The target is tetratricopeptide repeat domain 32, from Pentapetalae; the sequence may be one domain of a longer protein. Tetratricopeptide repeats are helical motifs that often mediate contacts between proteins.

Target sequence: MITSSHSTYEEGETVSLNLKQSMDNSHALLLGSHLATAPSVKRCRLDCRVEARKLQEIRVCTNRTCRRQGSFQILEALSGLAPPNVTVQSCGCLGRCGGGPNLALLPDGLIISHCGTAARAAEVMASLFAVGYDPITCLDALALRKKADIEFTKRDFTEAELLLSQAIDLKPFGGIHVIFKCRSFVRLELGNYSGALEDAREALALAPTYSEAYICQGDAFLALNEYDLAEQSYLASLDIDPSIRHSKSFKARITKLQEKLAAANTP

The binder is a nanobody, a single antibody domain that reaches its target mainly through three loops, CDR1, CDR2 and CDR3. Its residues are numbered sequentially along the chain, not by an antibody scheme.

Starting binder sequence: EVQLVESGGGLVQPGGSLRLSCAASGGTGRTLMTGWFRQAPGKEREFVAAIFGSGDTTAYADSVKGRFTISADNSKNTAYLQMNSLKPEDTAVYYCAKKEPGTLPDWGQGTLVTVSS

Co-folded model of the target and the binder:
Amino acid sequence: MITSSHSTYEEGETVSLNLKQSMDNSHALLLGSHLATAPSVKRCRLDCRVEARKLQEIRVCTNRTCRRQGSFQILEALSGLAPPNVTVQSCGCLGRCGGGPNLALLPDGLIISHCGTAARAAEVMASLFAVGYDPITCLDALALRKKADIEFTKRDFTEAELLLSQAIDLKPFGGIHVIFKCRSFVRLELGNYSGALEDAREALALAPTYSEAYICQGDAFLALNEYDLAEQSYLASLDIDPSIRHSKSFKARITKLQEKLAAANTP
Amino acid sequence: EVQLVESGGGLVQPGGSLRLSCAASGGTGRTLMTGWFRQAPGKEREFVAAIFGSGDTTAYADSVKGRFTISADNSKNTAYLQMNSLKPEDTAVYYCAKKEPGTLPDWGQGTLVTVSS
Repeated sequence: MITSSHSTYEEGETVSLNLKQSMDNSHALLLGSHLATAPSVKRCRLDCRVEARKLQEIRVCTNRTCRRQGSFQILEALSGLAPPNVTVQSCGCLGRCGGGPNLALLPDGLIISHCGTAARAAEVMASLFAVGYDPITCLDALALRKKADIEFTKRDFTEAELLLSQAIDLKPFGGIHVIFKCRSFVRLELGNYSGALEDAREALALAPTYSEAYICQGDAFLALNEYDLAEQSYLASLDIDPSIRHSKSFKARITKLQEKLAAANTP
Repeated sequence: EVQLVESGGGLVQPGGSLRLSCAASGGTGRTLMTGWFRQAPGKEREFVAAIFGSGDTTAYADSVKGRFTISADNSKNTAYLQMNSLKPEDTAVYYCAKKEPGTLPDWGQGTLVTVSS
């Protein structure tokens, strides 16, 4: 129903990104769309079809000039700040040389320029969602996750798990699925395979197309000797991101699974 | 709640310039985004430009890129839209919007810009 300018947007919960907003009653906010609330000046039609207008993807220009302006750092930050229903990936030139780092918001096509720090990225994210995105909370969670990555490198897996659990307790709207995926991986190292599986499933419940979380799920199933389920998880990851077929780590996983399947089938 | 007052609109010839101002008062002082939107008669409101909290991150609609510049003066709690090389299709009521954390945007009442020869 087009006149459903009365979107069922839940402030903060179902955060809707809408490229076109009914002035009457949309709460979704996207800069390339009309703002959610109808102003008192004049009623105009606002597009309340939530699914057609939500932010779906952020592309970060990683061409040469934007790289010198820090675009890979912003790509990494946005991957940890974006909510689960928004994919983040690199792209080619956006035609904004010198104004980088540049982001394209899809499907709207709006270009955001000079987005050069994690704090700026979080402010942009918070501006694009109604009331559910708190940039301070999401940045704090991101910082905890980065500290956990450092502890993981030092092989202090207990401390890494603690930091990731603290990040999860902050309940960040952006990046929470990445934190669950990271804790799944840490729990695998701790030998907590059922906990690792639980976290991988939580990440996938939030973000069904998160290929790295399928890898974590597969690893957990493999450690639990659930070889058919491990295979299904790895194949799901490959279906989502075919480029991993060239990855040495993915090939090693498949080889290990095949060896385990062969051993399980021989007397 | 943020109160927004736009000013600076008027009648201008094609090729001319105007500077719009959006003075803000009230609210918590924590700004995520200040934006300009416009609505021509019979058309939907459309995005023009935005400046984000830190003041360096910006976005522009393709139709105004290179001609319009958004800026902010935090000491005056005011955002500006410098409009150069104005065209008849820029004729619209221009609205300022400001978003703080945890709230829907607040809007100004609008200022009319007419570009006519």

The site on the target combines helical residues (Leu29, Arg120, Glu123, Val124, Ala126, Ser127), a strand (Leu110 to Ser113) and loops around His114 and Ala130. Much of it is hydrophobic, with charges at Arg96, Arg120 and Glu123.

In the starting complex, binder Phe52 in CDR2 packs on target Ile112, Val124 and Ser127. Nearby, Thr57 hydrogen-bonds through its side chain to the backbone of His114, and Thr58 pairs backbone to backbone with Ser113. In CDR1, Leu32 packs on Ala126 and its backbone bonds to Ser127. In CDR3, Lys99 bonds to the backbone of Ala130 and Pro105 packs on Leu29 and Leu35. Binder Asp62 forms a salt bridge with target Arg96.

Both the complexes and the binding outcomes described here are computed from models, not measured. Each mutant is compared with the reference, the best design so far.

**Mutant 1: positions 52 and 104**

This mutant carries aspartate in place of Phe52 (CDR2) and phenylalanine in place of Leu104 (CDR3). The pair is predicted to be severely damaging, and the reference stays. Phe52 packs on Ile112, Val124 and Ser127, whereas Leu104 only grazes Ala130. With both changes, the model finds no dependable placement for the binder. A charged aspartate probably suits the hydrophobic patch poorly, but the two effects cannot be separated here.

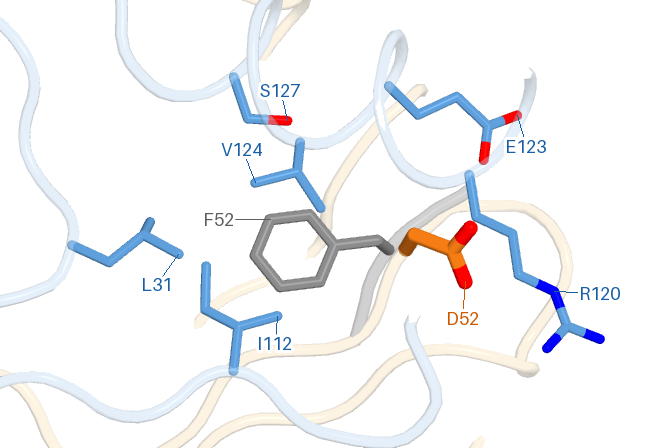
Aspartate in place of Phe52 (old side chain gray, new one orange), laid onto the earlier pose near target residues Ile112, Val124 and Ser127 (blue). Here and below, any dashes link polar atoms that lie close in one sampled model; a bond that most other predictions lack is treated as absent in the text.

**Mutant 2: position 33**

The mutation is leucine in place of Met33, in CDR1. Computed binding goes down sharply, so the reference is unchanged. Met33 packs on target Ser127; the leucine mutant has no reliably modelled contacts. Both side chains are hydrophobic and similar in size, and the contacts do not explain so large a loss.

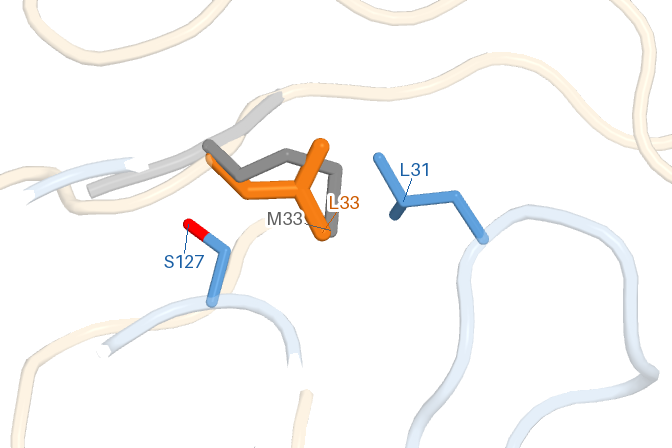
Leucine in place of Met33, laid onto the earlier pose, with target residues Leu31 and Ser127.

**Mutant 3: position 52**

Here arginine stands in place of Phe52 in CDR2. The modelled interface deteriorates greatly, and the reference is kept. The aromatic packing on Ile112, Val124 and Ser127 is no longer modelled with any certainty. This is a single mutation, so the loss belongs to position 52 itself. A likely reason is that a positive charge replaces a hydrophobic ring against a largely hydrophobic surface.

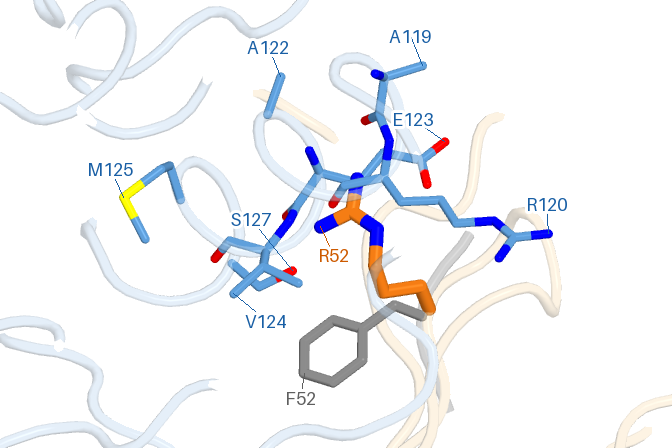
Arginine in place of Phe52, laid onto the earlier pose, with Arg120, Glu123, Val124 and Ser127 among the target residues.

**Mutant 4: position 57**

The mutation is glutamine in place of Thr57, in CDR2. It is expected to reduce affinity by a large margin and is not carried forward. Thr57 packs on His114 and Cys115 and bonds to the backbone of His114. Glutamine instead lies against Ile150, in a different overall pose. Its longer side chain may not fit the small space that threonine fills.

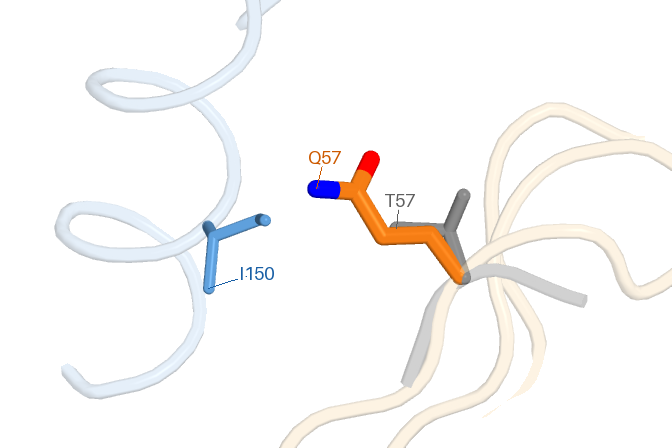
Glutamine in place of Thr57, with the old binder laid onto the new pose, near target residue Ile150.

**Mutant 5: position 30**

Leucine takes the place of Arg30, in CDR1. The mutation is predicted to be highly damaging, and the reference remains as it was. Arg30 makes only a marginal contact with target Ile136, yet the mutant gives no trustworthy pose. The positive charge is lost, but so slight a contact does not account for the size of the drop.

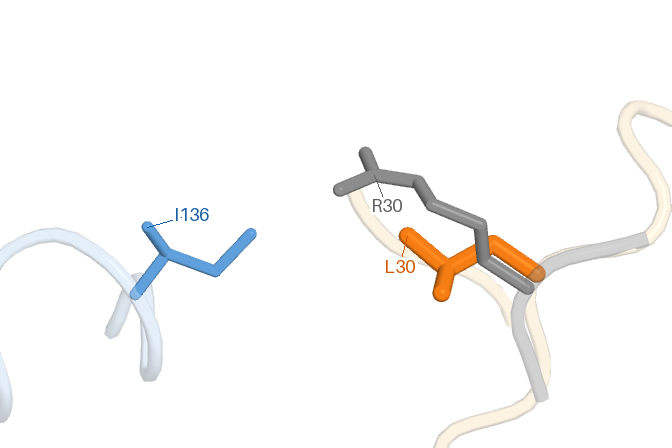
Leucine in place of Arg30, laid onto the earlier pose, with target residue Ile136.

**Mutant 6: position 58**

Arginine is introduced in place of Thr58, in CDR2. The modelled interface improves, and this mutant becomes the new reference. The backbone pairing with target Ser113 survives the change, since it does not depend on the side chain. The pose shifts, and neighbouring Asp56 now packs on His114. The arginine side chain itself shows no new partner, so the source of the gain is only partly visible.

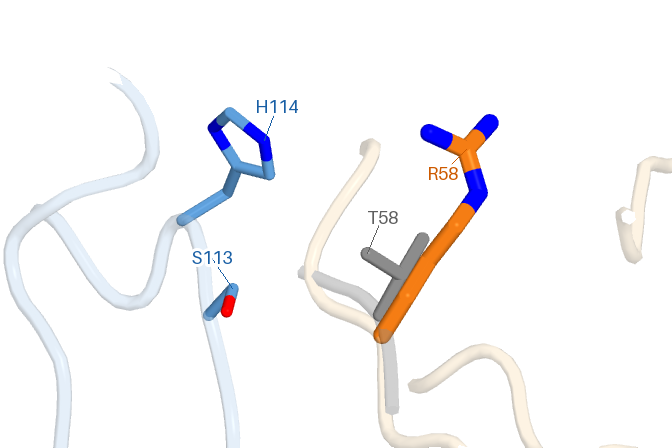
Arginine in place of Thr58, with target residues Ser113 and His114.

**Mutant 7: positions 52 and 58**

Two CDR2 mutations are combined: leucine in place of Phe52 and glycine in place of Arg58. Computed binding falls steeply, and the reference keeps Phe52 and Arg58. Neither the packing of Phe52 nor the backbone pairing at position 58 is reliably modelled any longer. Leucine is hydrophobic but lacks the aromatic ring, which may matter; the pairing with glycine leaves the blame shared.

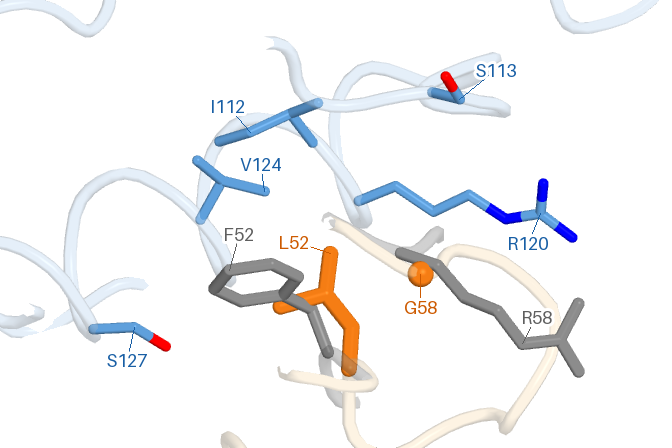
Leucine in place of Phe52 and glycine in place of Arg58, laid onto the earlier pose, with Ile112, Ser113 and Val124 among the target residues.

**Mutant 8: positions 32 and 101**

This mutant has valine in place of Leu32 (CDR1) and valine in place of Pro101 (CDR3). The pair is predicted to be advantageous and is carried forward as the new reference. Val32 still packs on Ala126 and keeps its backbone bond to Ser127. Val101 packs on Asp134 and Pro135, where Pro101 had no steady contact. The pose also shifts: Arg30 forms a salt bridge with Glu123, while Met33 and Phe37 reach Leu29. The added hydrophobic contact of Val101 may help, but the two mutations were not tested apart.

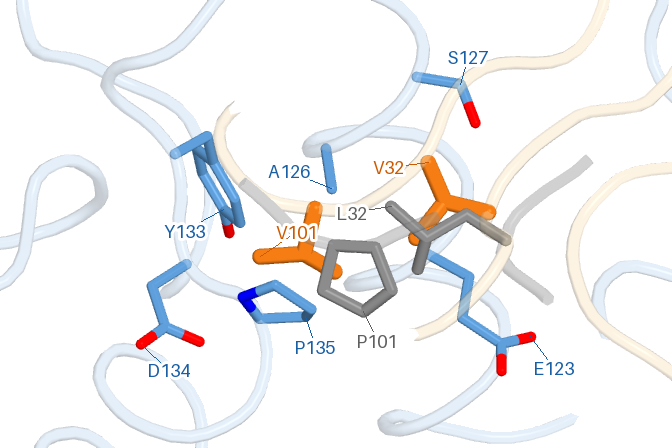
Valine in place of Leu32 and of Pro101, with target residues Glu123, Ala126, Ser127, Asp134 and Pro135.

**Mutant 9: position 32**

Tyrosine replaces Val32 in CDR1. This is expected to reduce affinity greatly, and the reference is retained. Val32 sits against Ala126 and Ser127, with its backbone bonded to Ser127; none of this is dependably modelled in the mutant. Tyrosine is much larger than either valine or the original leucine, so crowding is a plausible cause.

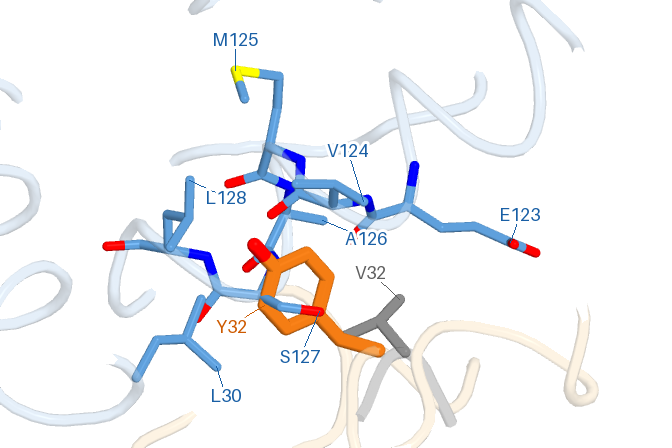
Tyrosine in place of Val32, laid onto the earlier pose, with Glu123, Ala126 and Ser127 among the target residues.

**Mutant 10: position 57**

The mutation is asparagine in place of Thr57, in CDR2. The modelled interface is badly weakened, and threonine stays in the reference. The side-chain bond to the His114 backbone and the packing on His114 and Cys115 give way to an unsettled pose. Asparagine is polar too, so polarity alone seems insufficient; the methyl group of threonine may contribute to the packing.

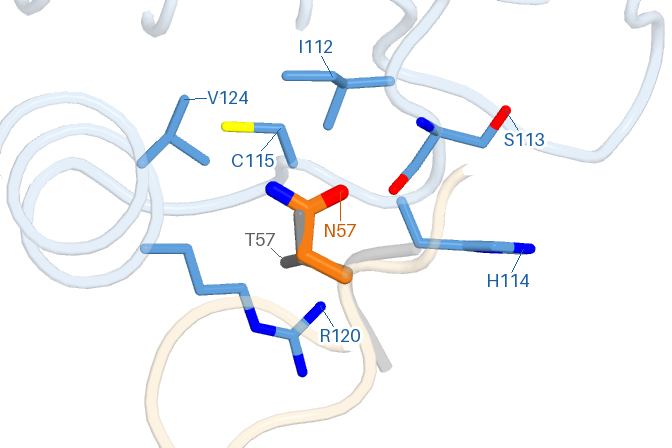
Asparagine in place of Thr57, laid onto the earlier pose, with Ser113, His114 and Cys115 among the target residues.

**Mutant 11: position 53**

Proline is placed in CDR2 in place of Gly53. It is predicted to be strongly damaging and is set aside. Pro53 does pack on target Glu123, which Gly53 only brushes. Elsewhere, however, Val32 loses its backbone bond to Ser127, Asp56 loses His114, and Arg30 exchanges its salt bridge with Glu123 for one with Asp134. Rigid proline in place of flexible glycine may disturb the fit, and the local gain does not compensate.

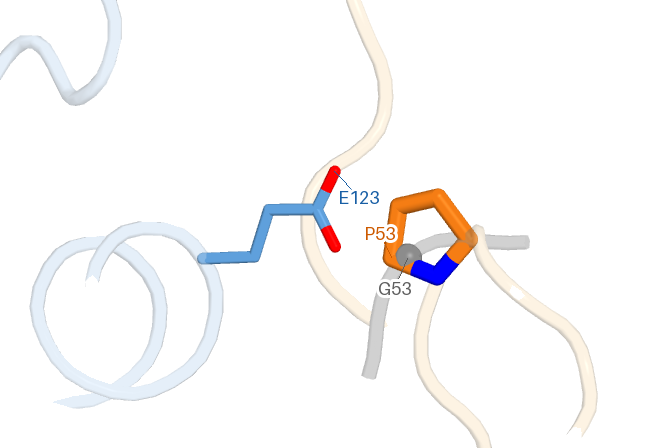
Proline in place of Gly53, with target residue Glu123.

**Mutant 12: position 55**

Proline now stands in place of Gly55, also in CDR2. Computed binding drops heavily, leaving the reference unchanged. Gly55 touches Arg120 only lightly, so little direct contact is at stake, yet the mutant has no well-defined placement. As at position 53, the loss of glycine's flexibility is a possible reason.

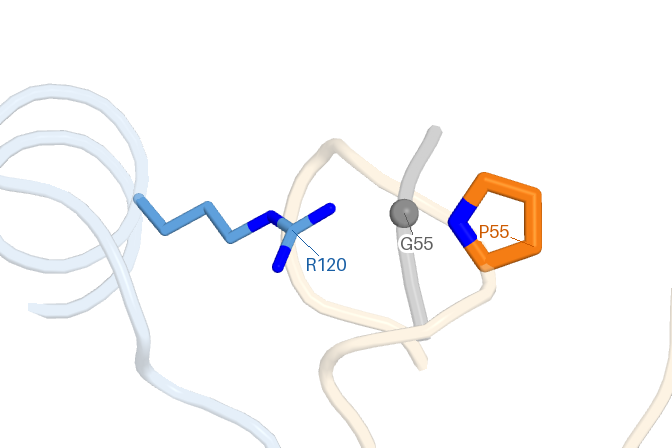
Proline in place of Gly55, with target residue Arg120.

**Mutant 13: positions 52 and 104**

Lysine is introduced twice, in place of Phe52 (CDR2) and of Leu104 (CDR3). The modelled interface is severely impaired, and neither mutation is kept. In the reference, Phe52 packs on Ile112, Val124 and Ser127, and Leu104 on Ala130 and Val131. The mutant preserves neither set reliably. Two positive charges probably suit these hydrophobic contacts badly, though their separate shares are unknown.

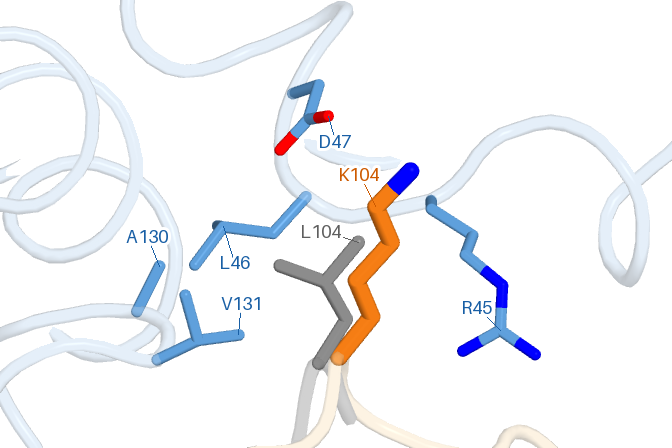
Lysine in place of Leu104, laid onto the earlier pose, with Ala130 and Val131 among the target residues.

**Mutant 14: position 104**

The mutation is proline in place of Leu104, in CDR3. It is predicted to be tolerated, with binding about level, so the reference is not replaced. Proline still packs on Val131 but gives up Ala130. The pose shifts, and Met33 and Phe37 lose Leu29. Proline remains hydrophobic, which may preserve enough of the contact.

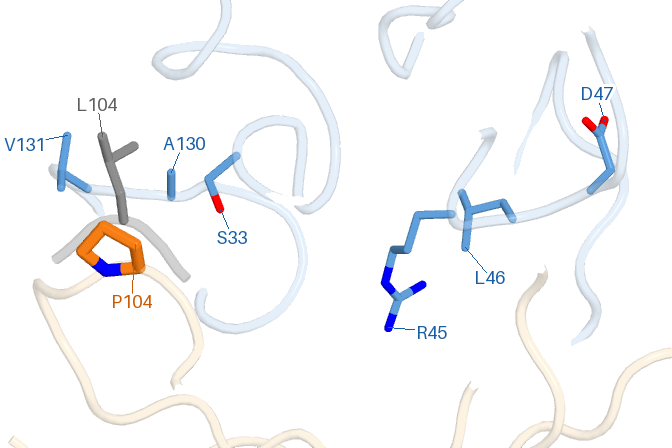
Proline in place of Leu104, with Ala130 and Val131 among the target residues.

**Mutant 15: position 105**

Threonine takes the place of Pro105, in CDR3. The mutation is expected to reduce affinity, and proline stays. Pro105 packs on Leu29, whereas Thr105 merely skims Gly32 and Ser33. Met33 and Phe37 also lose Leu29, and the backbone bond from Val32 to Ser127 disappears. The more polar threonine is probably a weaker match for Leu29.

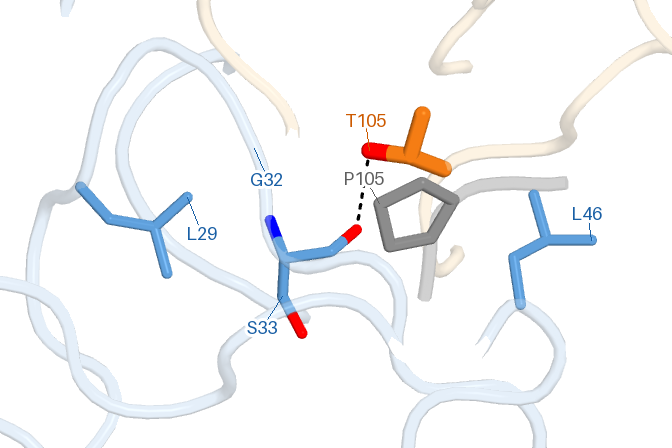
Threonine in place of Pro105, with target residues Leu29, Gly32, Ser33 and Leu46.

**Mutant 16: positions 30 and 101**

This mutant combines isoleucine in place of Arg30 (CDR1) with proline in place of Val101 (CDR3). The pair is predicted to be very damaging, and the reference holds. Arg30's salt bridge with Glu123 cannot form with isoleucine, which has no charge. Val101's packing on Asp134 and Pro135 is not dependably retained either. Which change does more harm remains open.

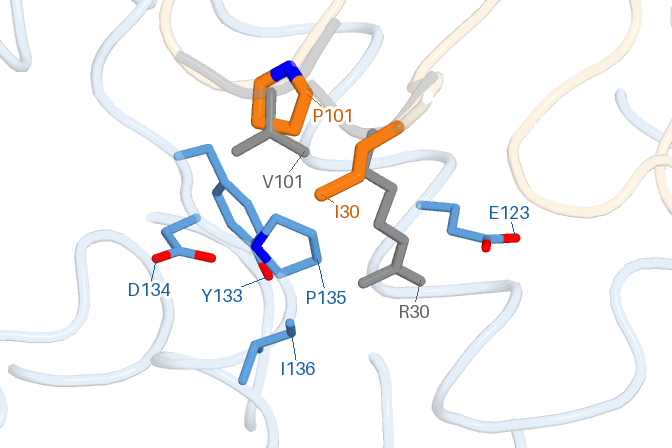
Isoleucine in place of Arg30 and proline in place of Val101, laid onto the earlier pose, with Glu123, Asp134 and Pro135 among the target residues.

**Mutant 17: position 57**

Tryptophan is tried in place of Thr57, in CDR2. Computed binding goes down by a wide margin, and the reference stands. The bond to the His114 backbone and the packing on His114 and Cys115 are replaced by no clear arrangement. Tryptophan is far bulkier than threonine and is probably too large for this spot.

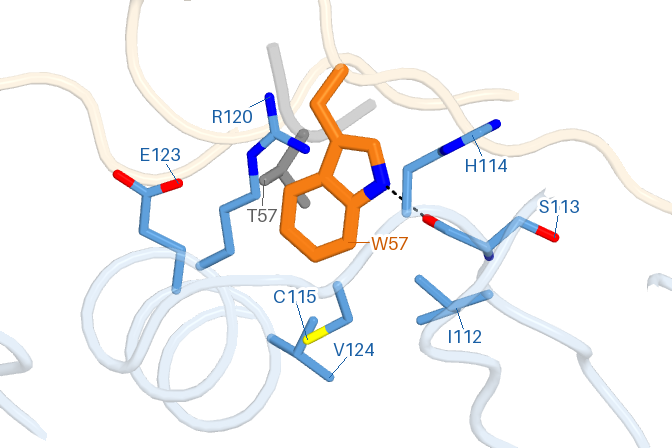
Tryptophan in place of Thr57, with His114, Cys115 and Val124 among the target residues.

**The final design**

The best design is the mutant with Val32, Arg58 and Val101, predicted to bind far better than the starting binder.

Final binder sequence: EVQLVESGGGLVQPGGSLRLSCAASGGTGRTVMTGWFRQAPGKEREFVAAIFGSGDTRAYADSVKGRFTISADNSKNTAYLQMNSLKPEDTAVYYCAKKEVGTLPDWGQGTLVTVSS

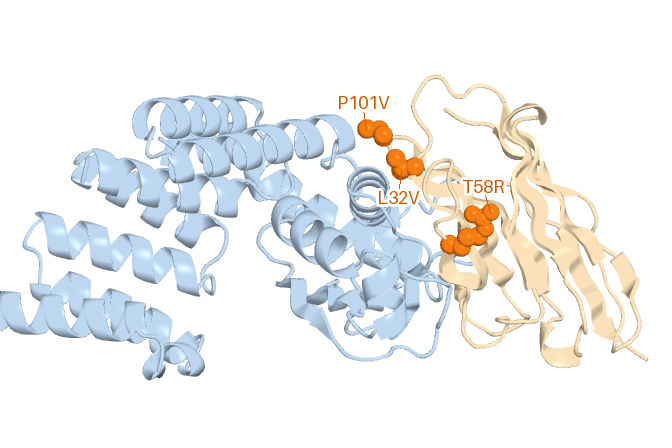
The whole final complex, target pale blue and binder pale orange, with the side chains that differ from the start as orange spheres.

**What this target wants from a binder**

The predictions favor an aromatic, uncharged side chain at position 52, against Ile112, Val124 and Ser127. Arginine alone fails there; aspartate, lysine and leucine also fail, but each alongside a second mutation. Position 57 favors threonine, small and able to bond to the His114 backbone: glutamine, asparagine and tryptophan all do badly.

Position 58 favors arginine over threonine, although its side chain shows no clear partner. In CDR1, position 32 suits a compact hydrophobic residue beside Ala126 and Ser127, and tyrosine is best avoided. Methionine is preferred to leucine at position 33, for reasons the contacts leave unclear. Keeping Arg30 is also favored, and in the final model it pairs with Glu123.

In CDR3, Pro105 suits Leu29 better than threonine does. Position 104 accepts leucine or proline beside Val131, while lysine there is doubtful, having been tried only together with a change at Phe52. Valine at position 101 adds contacts with Asp134 and Pro135, but its benefit is not separated from that of Val32.

Glycine is favored at positions 53 and 55, where proline is predicted to be harmful even when it gains a contact. Lys99, bonded to backbone in the Ala126 to Ala130 stretch, and Asp62, paired with Arg96, also belong to the final interface; neither was varied, so their importance is inferred from contacts alone.